The target was arsenate reductase from Bergeyella zoohelcum, an enzyme of the family that reduces arsenate to arsenite.

Target sequence: MLRIYHNNRCSKSRAAKEALTLCNMPFETVEYLNTPLTAEQIKTLFRKMNGVTVRDLCREKLSETATDEEIFQFLAENPKALQRPIVEYGDKAIIGRPTELVEDFLKQISNE

The binder was a nanobody, numbered here sequentially along its chain.

Starting sequence: EVQLVESGGGLVQAGGSLRLSCVASGIDSKLNFMAWYRQPPGNERDWVATIFRDLTKYADSVKGRFTVSRDNAKNTLYLQMNSLEPEDTATYYCWDFFNKIWGQGTLVTVSS

Modelled complex:
Amino acid sequence: MLRIYHNNRCSKSRAAKEALTLCNMPFETVEYLNTPLTAEQIKTLFRKMNGVTVRDLCREKLSETATDEEIFQFLAENPKALQRPIVEYGDKAIIGRPTELVEDFLKQISNE
Amino acid sequence: EVQLVESGGGLVQAGGSLRLSCVASGIDSKLNFMAWYRQPPGNERDWVATIFRDLTKYADSVKGRFTVSRDNAKNTLYLQMNSLEPEDTATYYCWDFFNKIWGQGTLVTVSS
């Protein structure tokens, strides 16, 4: 299943969702501010990503000594701090910033 | 370069079936993100179905009657159309989202 983790007040998140909608892509929208992710769900998403750190998942400044586990828990308790959009398919995921990475992701996963 | 050629259109009685083919040619053709559109006489093109890898989505007007499929060995996209209605009369086009190319179209006429 293709999923977008979406915040409608975020221009990048809206742009990604609109692109999927306009091409009639089959996908689900996860409104993570309404139904916050657990720390384990966030960790699972991170494991699907390449070329990013746990700190890249957070929009806010973090203590330089914060551990990955502390960051996952912080994001679960503070969903507004989660970086967005996130696009997920199977065992792959990306942070869709800049928006061009979403099309690149679709091309990558289509060739698997 | 990629080229798309639709075939299989024709005259069919209401309630009948027809299978359209869209054959892709070109070194870089993948058929991984494709759609069927149709243009009724005197109208704009309407979206019919999308396929992205193993995910499919259908317009409400064709759900349960039409099935999109792909045969990668033949580099061919199919649209199986069952329980045809006069309202299905249109020129049917395939579209490649990544290469941004249309086929030439194949005319389907459904008589009552």

The site comprised the target's Cys23 to Pro26, its amino terminus, the strand residue Tyr89, and the last helix and tail, from Glu103 to Glu112. All structures and binding effects were computed, and none was measured. Each candidate was compared with the parent sequence, the best design up to that point. Replacements were always in the binder, and the contact partners named belong to the target.

The first candidate changed phenylalanine 52 to asparagine and leucine 55 to isoleucine, both in CDR2. Phe52 had rested against Met25, Leu106, Ile109 and Ser110, and Leu55 against Leu2, Pro26 and Tyr89. The pair was predicted to weaken binding greatly, and no reliable complex emerged. Losing an aromatic ring from a hydrophobic patch was a plausible cause, although neither replacement was tested alone.

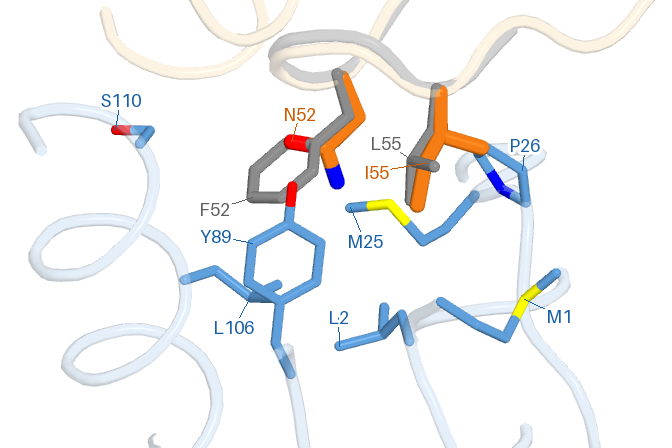
Asn52 and Ile55 overlaid on the parent's pose near Met25, Tyr89 and Leu106, with old side chains gray, new ones orange and target residues blue. Only one of the repeated predictions is pictured each time, with dashes for its possible hydrogen bonds; only those that persist from model to model count as bonds in the text.

Next came threonine 56 to leucine in CDR2, with phenylalanine 98 to glutamate in CDR3. Thr56 had only grazed Pro26, whereas Phe98 had lain against Leu106, Lys107 and Ser110. This variant was expected to bind about as well as the parent. Leu56 remained peripheral, and Glu98 traded the ring's contacts for a hydrogen bond to Asn111, which may have compensated.

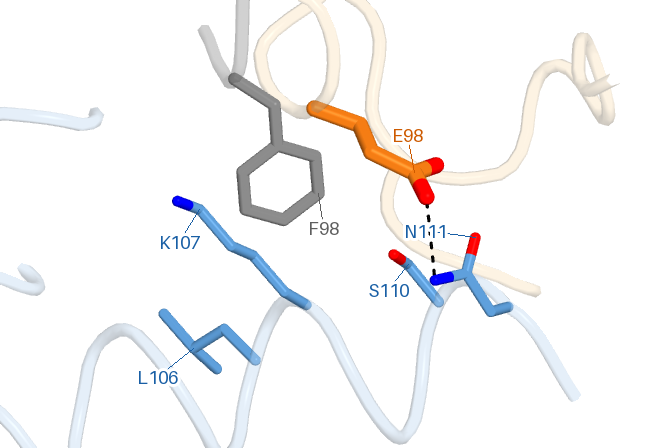
Phenylalanine 98 to glutamate, near Leu106, Lys107, Ser110 and Asn111.

Phenylalanine 97 to leucine altered a CDR3 residue that touched Cys23. Predicted binding held steady. Leucine kept that contact, suggesting that it did not require a ring.

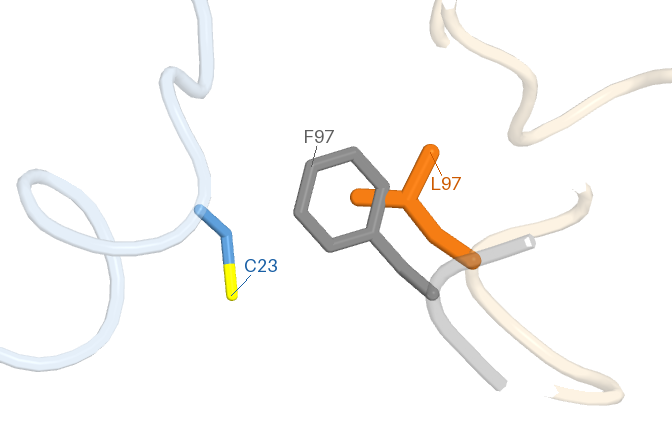
Phenylalanine 97 to leucine, beside Cys23.

Another candidate combined phenylalanine 33 to methionine, in CDR1, with phenylalanine 98 to tyrosine. Phe33 had contacted Cys23 and Met25, and Phe98 the last helix. Together they made the modelled interaction stronger, and this became the parent sequence. Met33 reached Met25, Leu106 and Ser110, while Tyr98 touched Lys107 and hydrogen-bonded to Asn111. Either the flexible methionine or the added hydroxyl could have contributed.

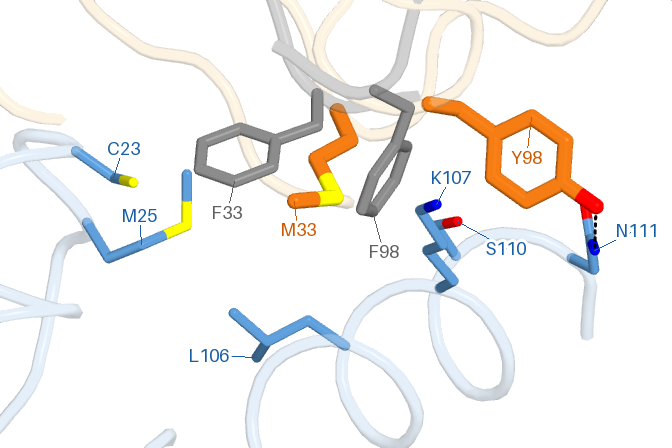
Phenylalanine 33 to methionine and phenylalanine 98 to tyrosine, near Met25, Leu106 and Asn111.

Threonine 50 to isoleucine replaced a CDR2 residue that sat against Asn24 and hydrogen-bonded to its backbone. In simulations, the variant bound far less favorably than the parent and had no dependable pose. Isoleucine is bulkier and lacks a hydroxyl, so it probably could not serve this polar spot.

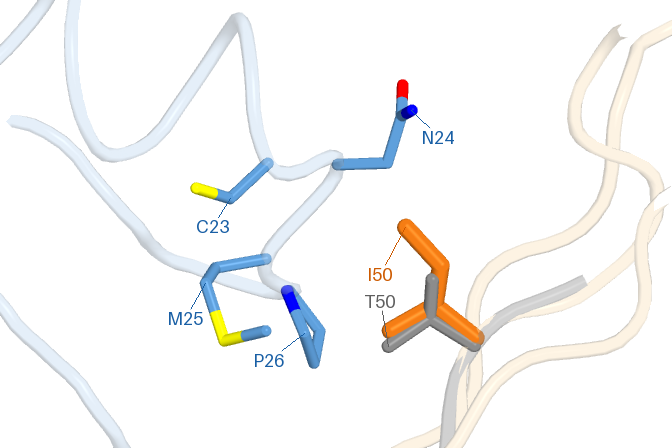
Threonine 50 to isoleucine, overlaid on the parent's pose near Asn24.

Leucine 55 to threonine changed a residue that now touched Met1, Pro26 and Tyr89. The result was a better predicted binder, and it became the parent. Thr55 kept Met1 and Pro26 but left Tyr89, which also lost its hydrogen bond to the binder's Asp54, while the binder's Thr50 gained contact with Pro26. A smaller, polar side chain may have suited the surroundings of the amino terminus.

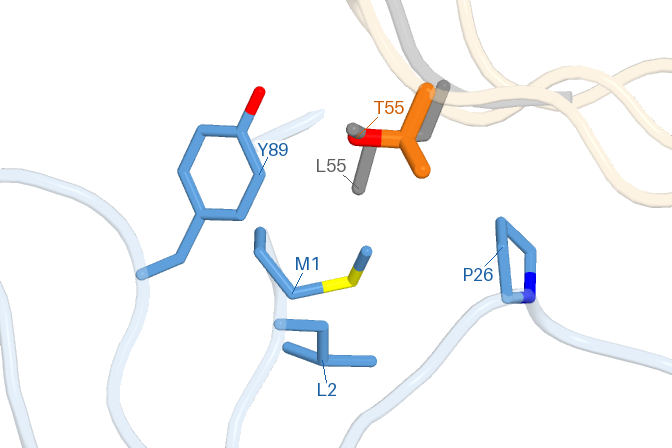
Leucine 55 to threonine, near Met1, Pro26 and Tyr89.

Methionine 33 to phenylalanine was then paired with arginine 53 to leucine, in CDR2. Met33 had touched Met25, Leu106 and Ser110; Arg53 had lain against Tyr89 and Ile109 and hydrogen-bonded to the latter's backbone. The pair weakened predicted binding. Phe33 retained only Met25, and Leu53 touched Tyr89, Ile109 and Ser110 without the hydrogen bond. Either loss might have been responsible.

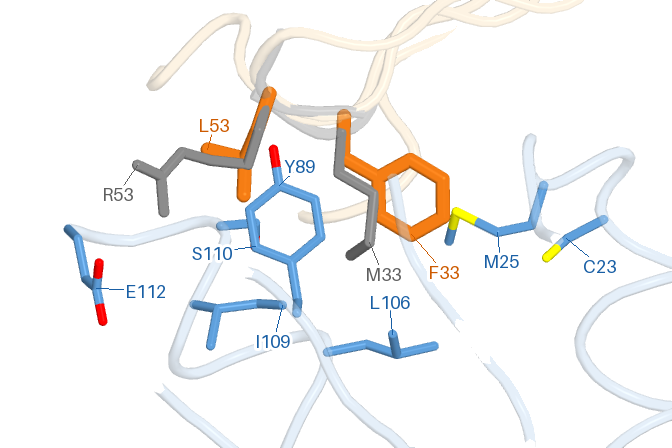
Methionine 33 to phenylalanine and arginine 53 to leucine, near Met25, Tyr89 and Ile109.

Tyrosine 98 to phenylalanine removed the hydroxyl from a residue that contacted Lys107 and hydrogen-bonded to Asn111. This variant was expected to bind much less tightly than the parent. The ring still touched both residues, so the missing hydrogen bond appeared important in this background, which had methionine at position 33.

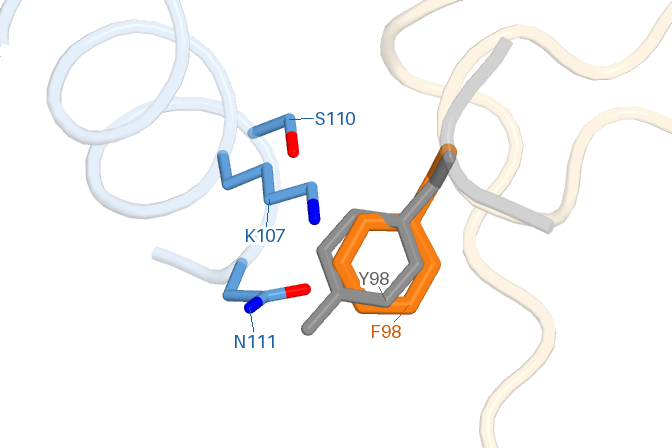
Tyrosine 98 to phenylalanine, near Lys107 and Asn111.

Lysine 30 to leucine replaced a CDR1 residue that hydrogen-bonded to the backbone of Asn111. Computed binding was essentially unchanged. Leu30 merely brushed Asn111 and Glu112, implying that this bond to the target's tail was worth little.

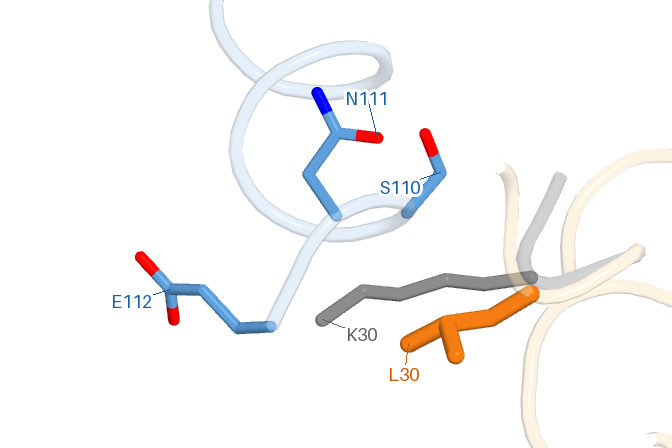
Lysine 30 to leucine, near Asn111 and Glu112.

Arginine 53 to glycine removed the side chain lying against Tyr89 and Ile109. The predicted interaction became far weaker, with no trustworthy pose. Glycine presumably left that nonpolar surface uncovered, and may also have loosened the loop.

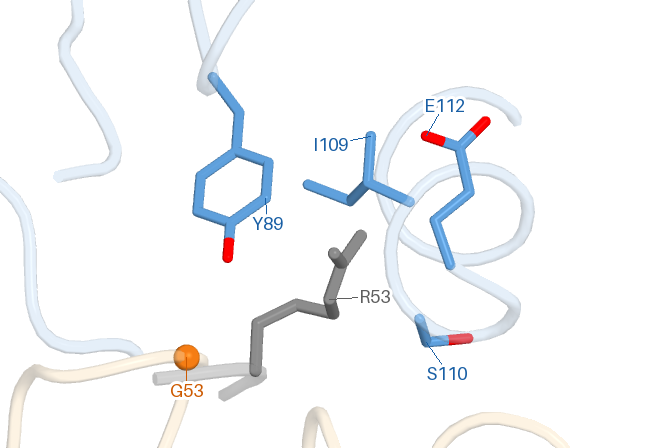
Arginine 53 to glycine, near Tyr89 and Ile109.

Asparagine 32 to arginine altered a CDR1 residue that nestled against Ser110 and hydrogen-bonded to its backbone. In simulations, this candidate bound much less favorably and could not be placed reliably. The long, charged arginine probably did not fit where a short amide had met the helix end.

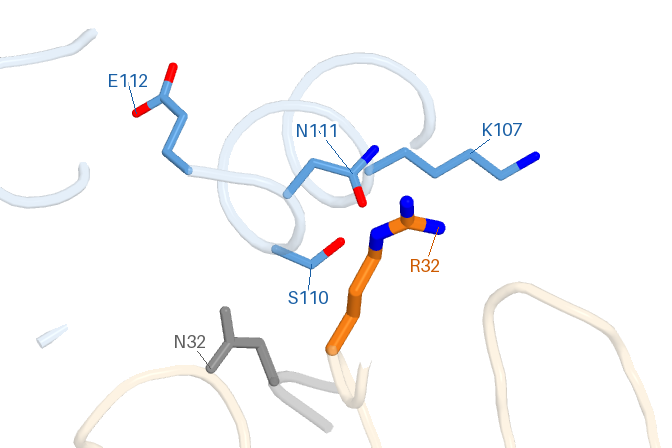
Asparagine 32 to arginine, overlaid on the parent's pose near Ser110 and Asn111.

Arginine 53 to glutamine again changed the residue facing Tyr89 and Ile109. It gave a far poorer predicted binder, without a convincing pose. Glutamine may have offered neither arginine's reach to the backbone nor leucine's nonpolar surface.

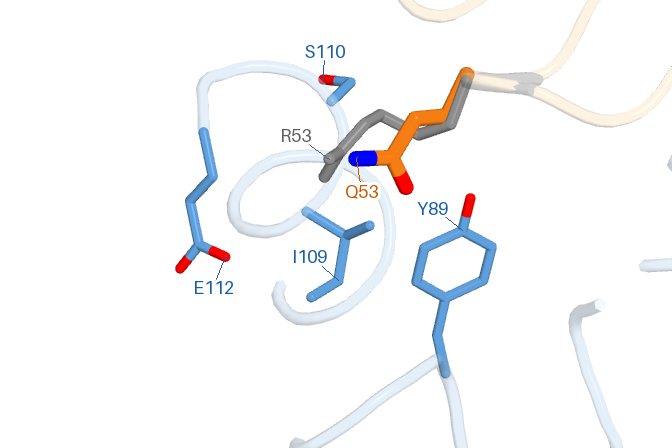
Arginine 53 to glutamine, overlaid on the parent's pose near Tyr89 and Ile109.

Phenylalanine 97 to valine shortened a residue that now touched Cys23 and Met25. It had no appreciable effect on predicted binding. Val97 made no lasting contact with the target, so, as with leucine, nonpolar bulk here seemed to matter little.

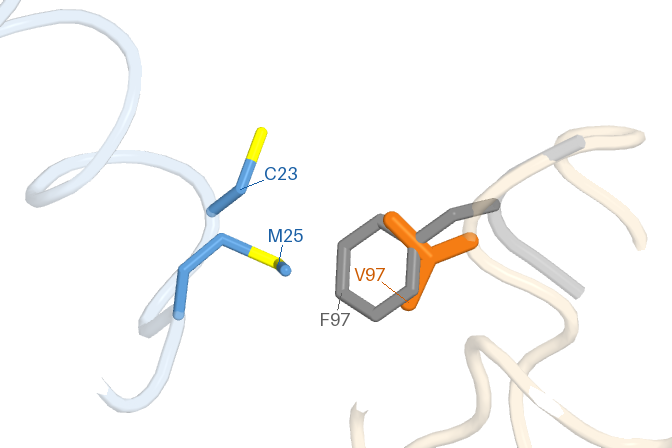
Phenylalanine 97 to valine, near Cys23 and Met25.

The next candidate combined methionine 33 to phenylalanine, arginine 53 to leucine, phenylalanine 97 to histidine and tyrosine 98 to phenylalanine. Between them, the old residues had touched Cys23, Met25, Tyr89 and the last helix, and hydrogen-bonded to Ile109 and Asn111. The variant was expected to bind more tightly than the parent, and succeeded it.

Phe33 contacted Cys23 and Met25, Leu53 covered Tyr89, Ile109 and Ser110, and Phe98 returned to Leu106, Lys107 and Ser110. His97 touched Cys23 and hydrogen-bonded to Glu103. Three of these replacements had appeared in poorer candidates, so their effects evidently depended on context. Histidine was the only newcomer, but it was never tested alone, and Phe33 and Phe98 may also have fitted better as a pair.

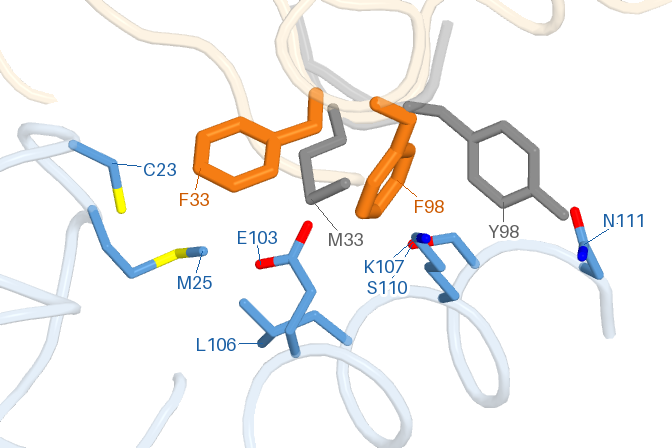
Tyrosine 98 to phenylalanine and methionine 33 to phenylalanine, near Cys23, Met25, Leu106 and Lys107.

Leucine 53 to phenylalanine enlarged the side chain against Tyr89, Ile109 and Ser110. Predicted binding deteriorated sharply. The ring touched the same three residues, so the contacts did not explain the loss, although a poor fit of the larger group was possible.

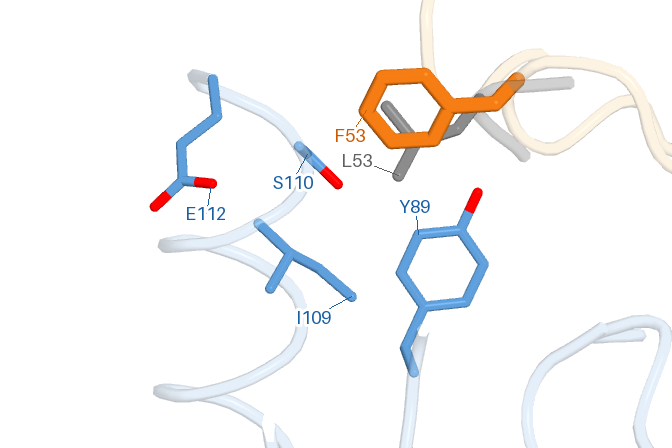
Leucine 53 to phenylalanine, near Tyr89, Ile109 and Ser110.

Threonine 55 to aspartate put a negative charge on the residue touching Met1 and Pro26. It made the modelled interaction stronger and was carried forward. Asp55 kept both contacts and added hydrogen bonds to Tyr89 and the backbone of Met1. Its carboxylate probably suited the tyrosine hydroxyl and the normally positive amino terminus.

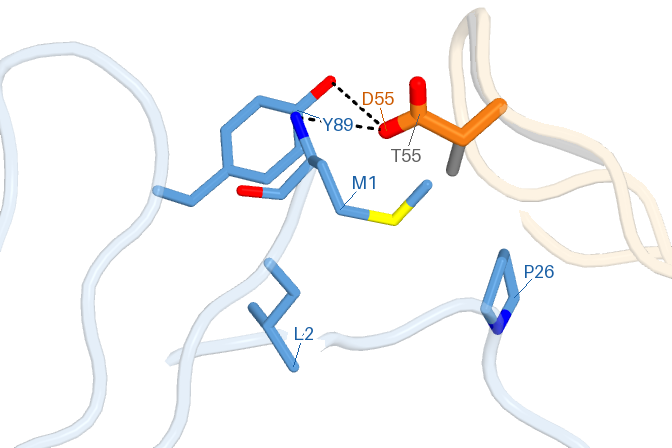
Threonine 55 to aspartate, near Met1, Pro26 and Tyr89.

This candidate was the best overall, with a confidently modelled interface and far better predicted binding than the starting nanobody. Its net replacements were arginine 53 to leucine, leucine 55 to aspartate and phenylalanine 97 to histidine.

Final sequence: EVQLVESGGGLVQAGGSLRLSCVASGIDSKLNFMAWYRQPPGNERDWVATIFLDDTKYADSVKGRFTVSRDNAKNTLYLQMNSLEPEDTATYYCWDHFNKIWGQGTLVTVSS

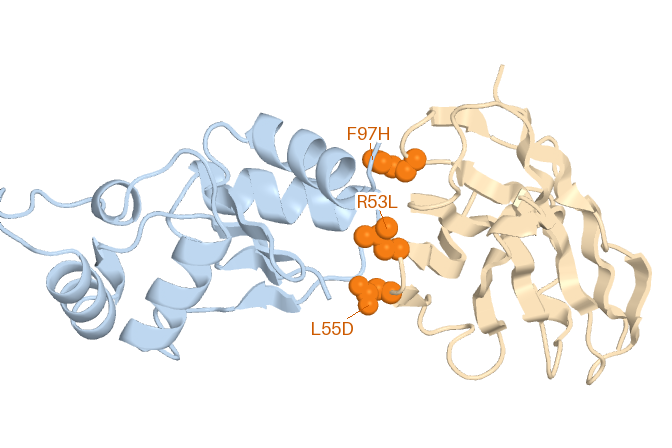
The final complex, with the target pale blue, the binder pale orange and side chains that differ from the start as orange spheres.

The predictions favored a nonpolar center bordered by short polar residues. In the binder, Phe52 covered the target's Met25, Pro26, Tyr89, Leu106 and Ile109, flanked by Phe33 at Cys23 and Met25 and by Phe98 along the last helix. Around these, Asn32 and Thr50 hydrogen-bonded to the backbones of Ser110 and Asn24, and aspartate was the preferred residue at position 55, facing Met1 and Tyr89. Position 53 accepted arginine or, in the right company, leucine. His97 belonged to the best combination, although its bond to Glu103 was absent from the final model, while positions 30 and 56 appeared tolerant.

The predictions disfavored glycine, glutamine or phenylalanine at position 53, arginine at 32, isoleucine at 50, and Asn52 together with Ile55. They also argued against removing the hydroxyl of Tyr98 on its own while methionine occupied position 33, and favored judging positions 33, 53, 97 and 98 as a group.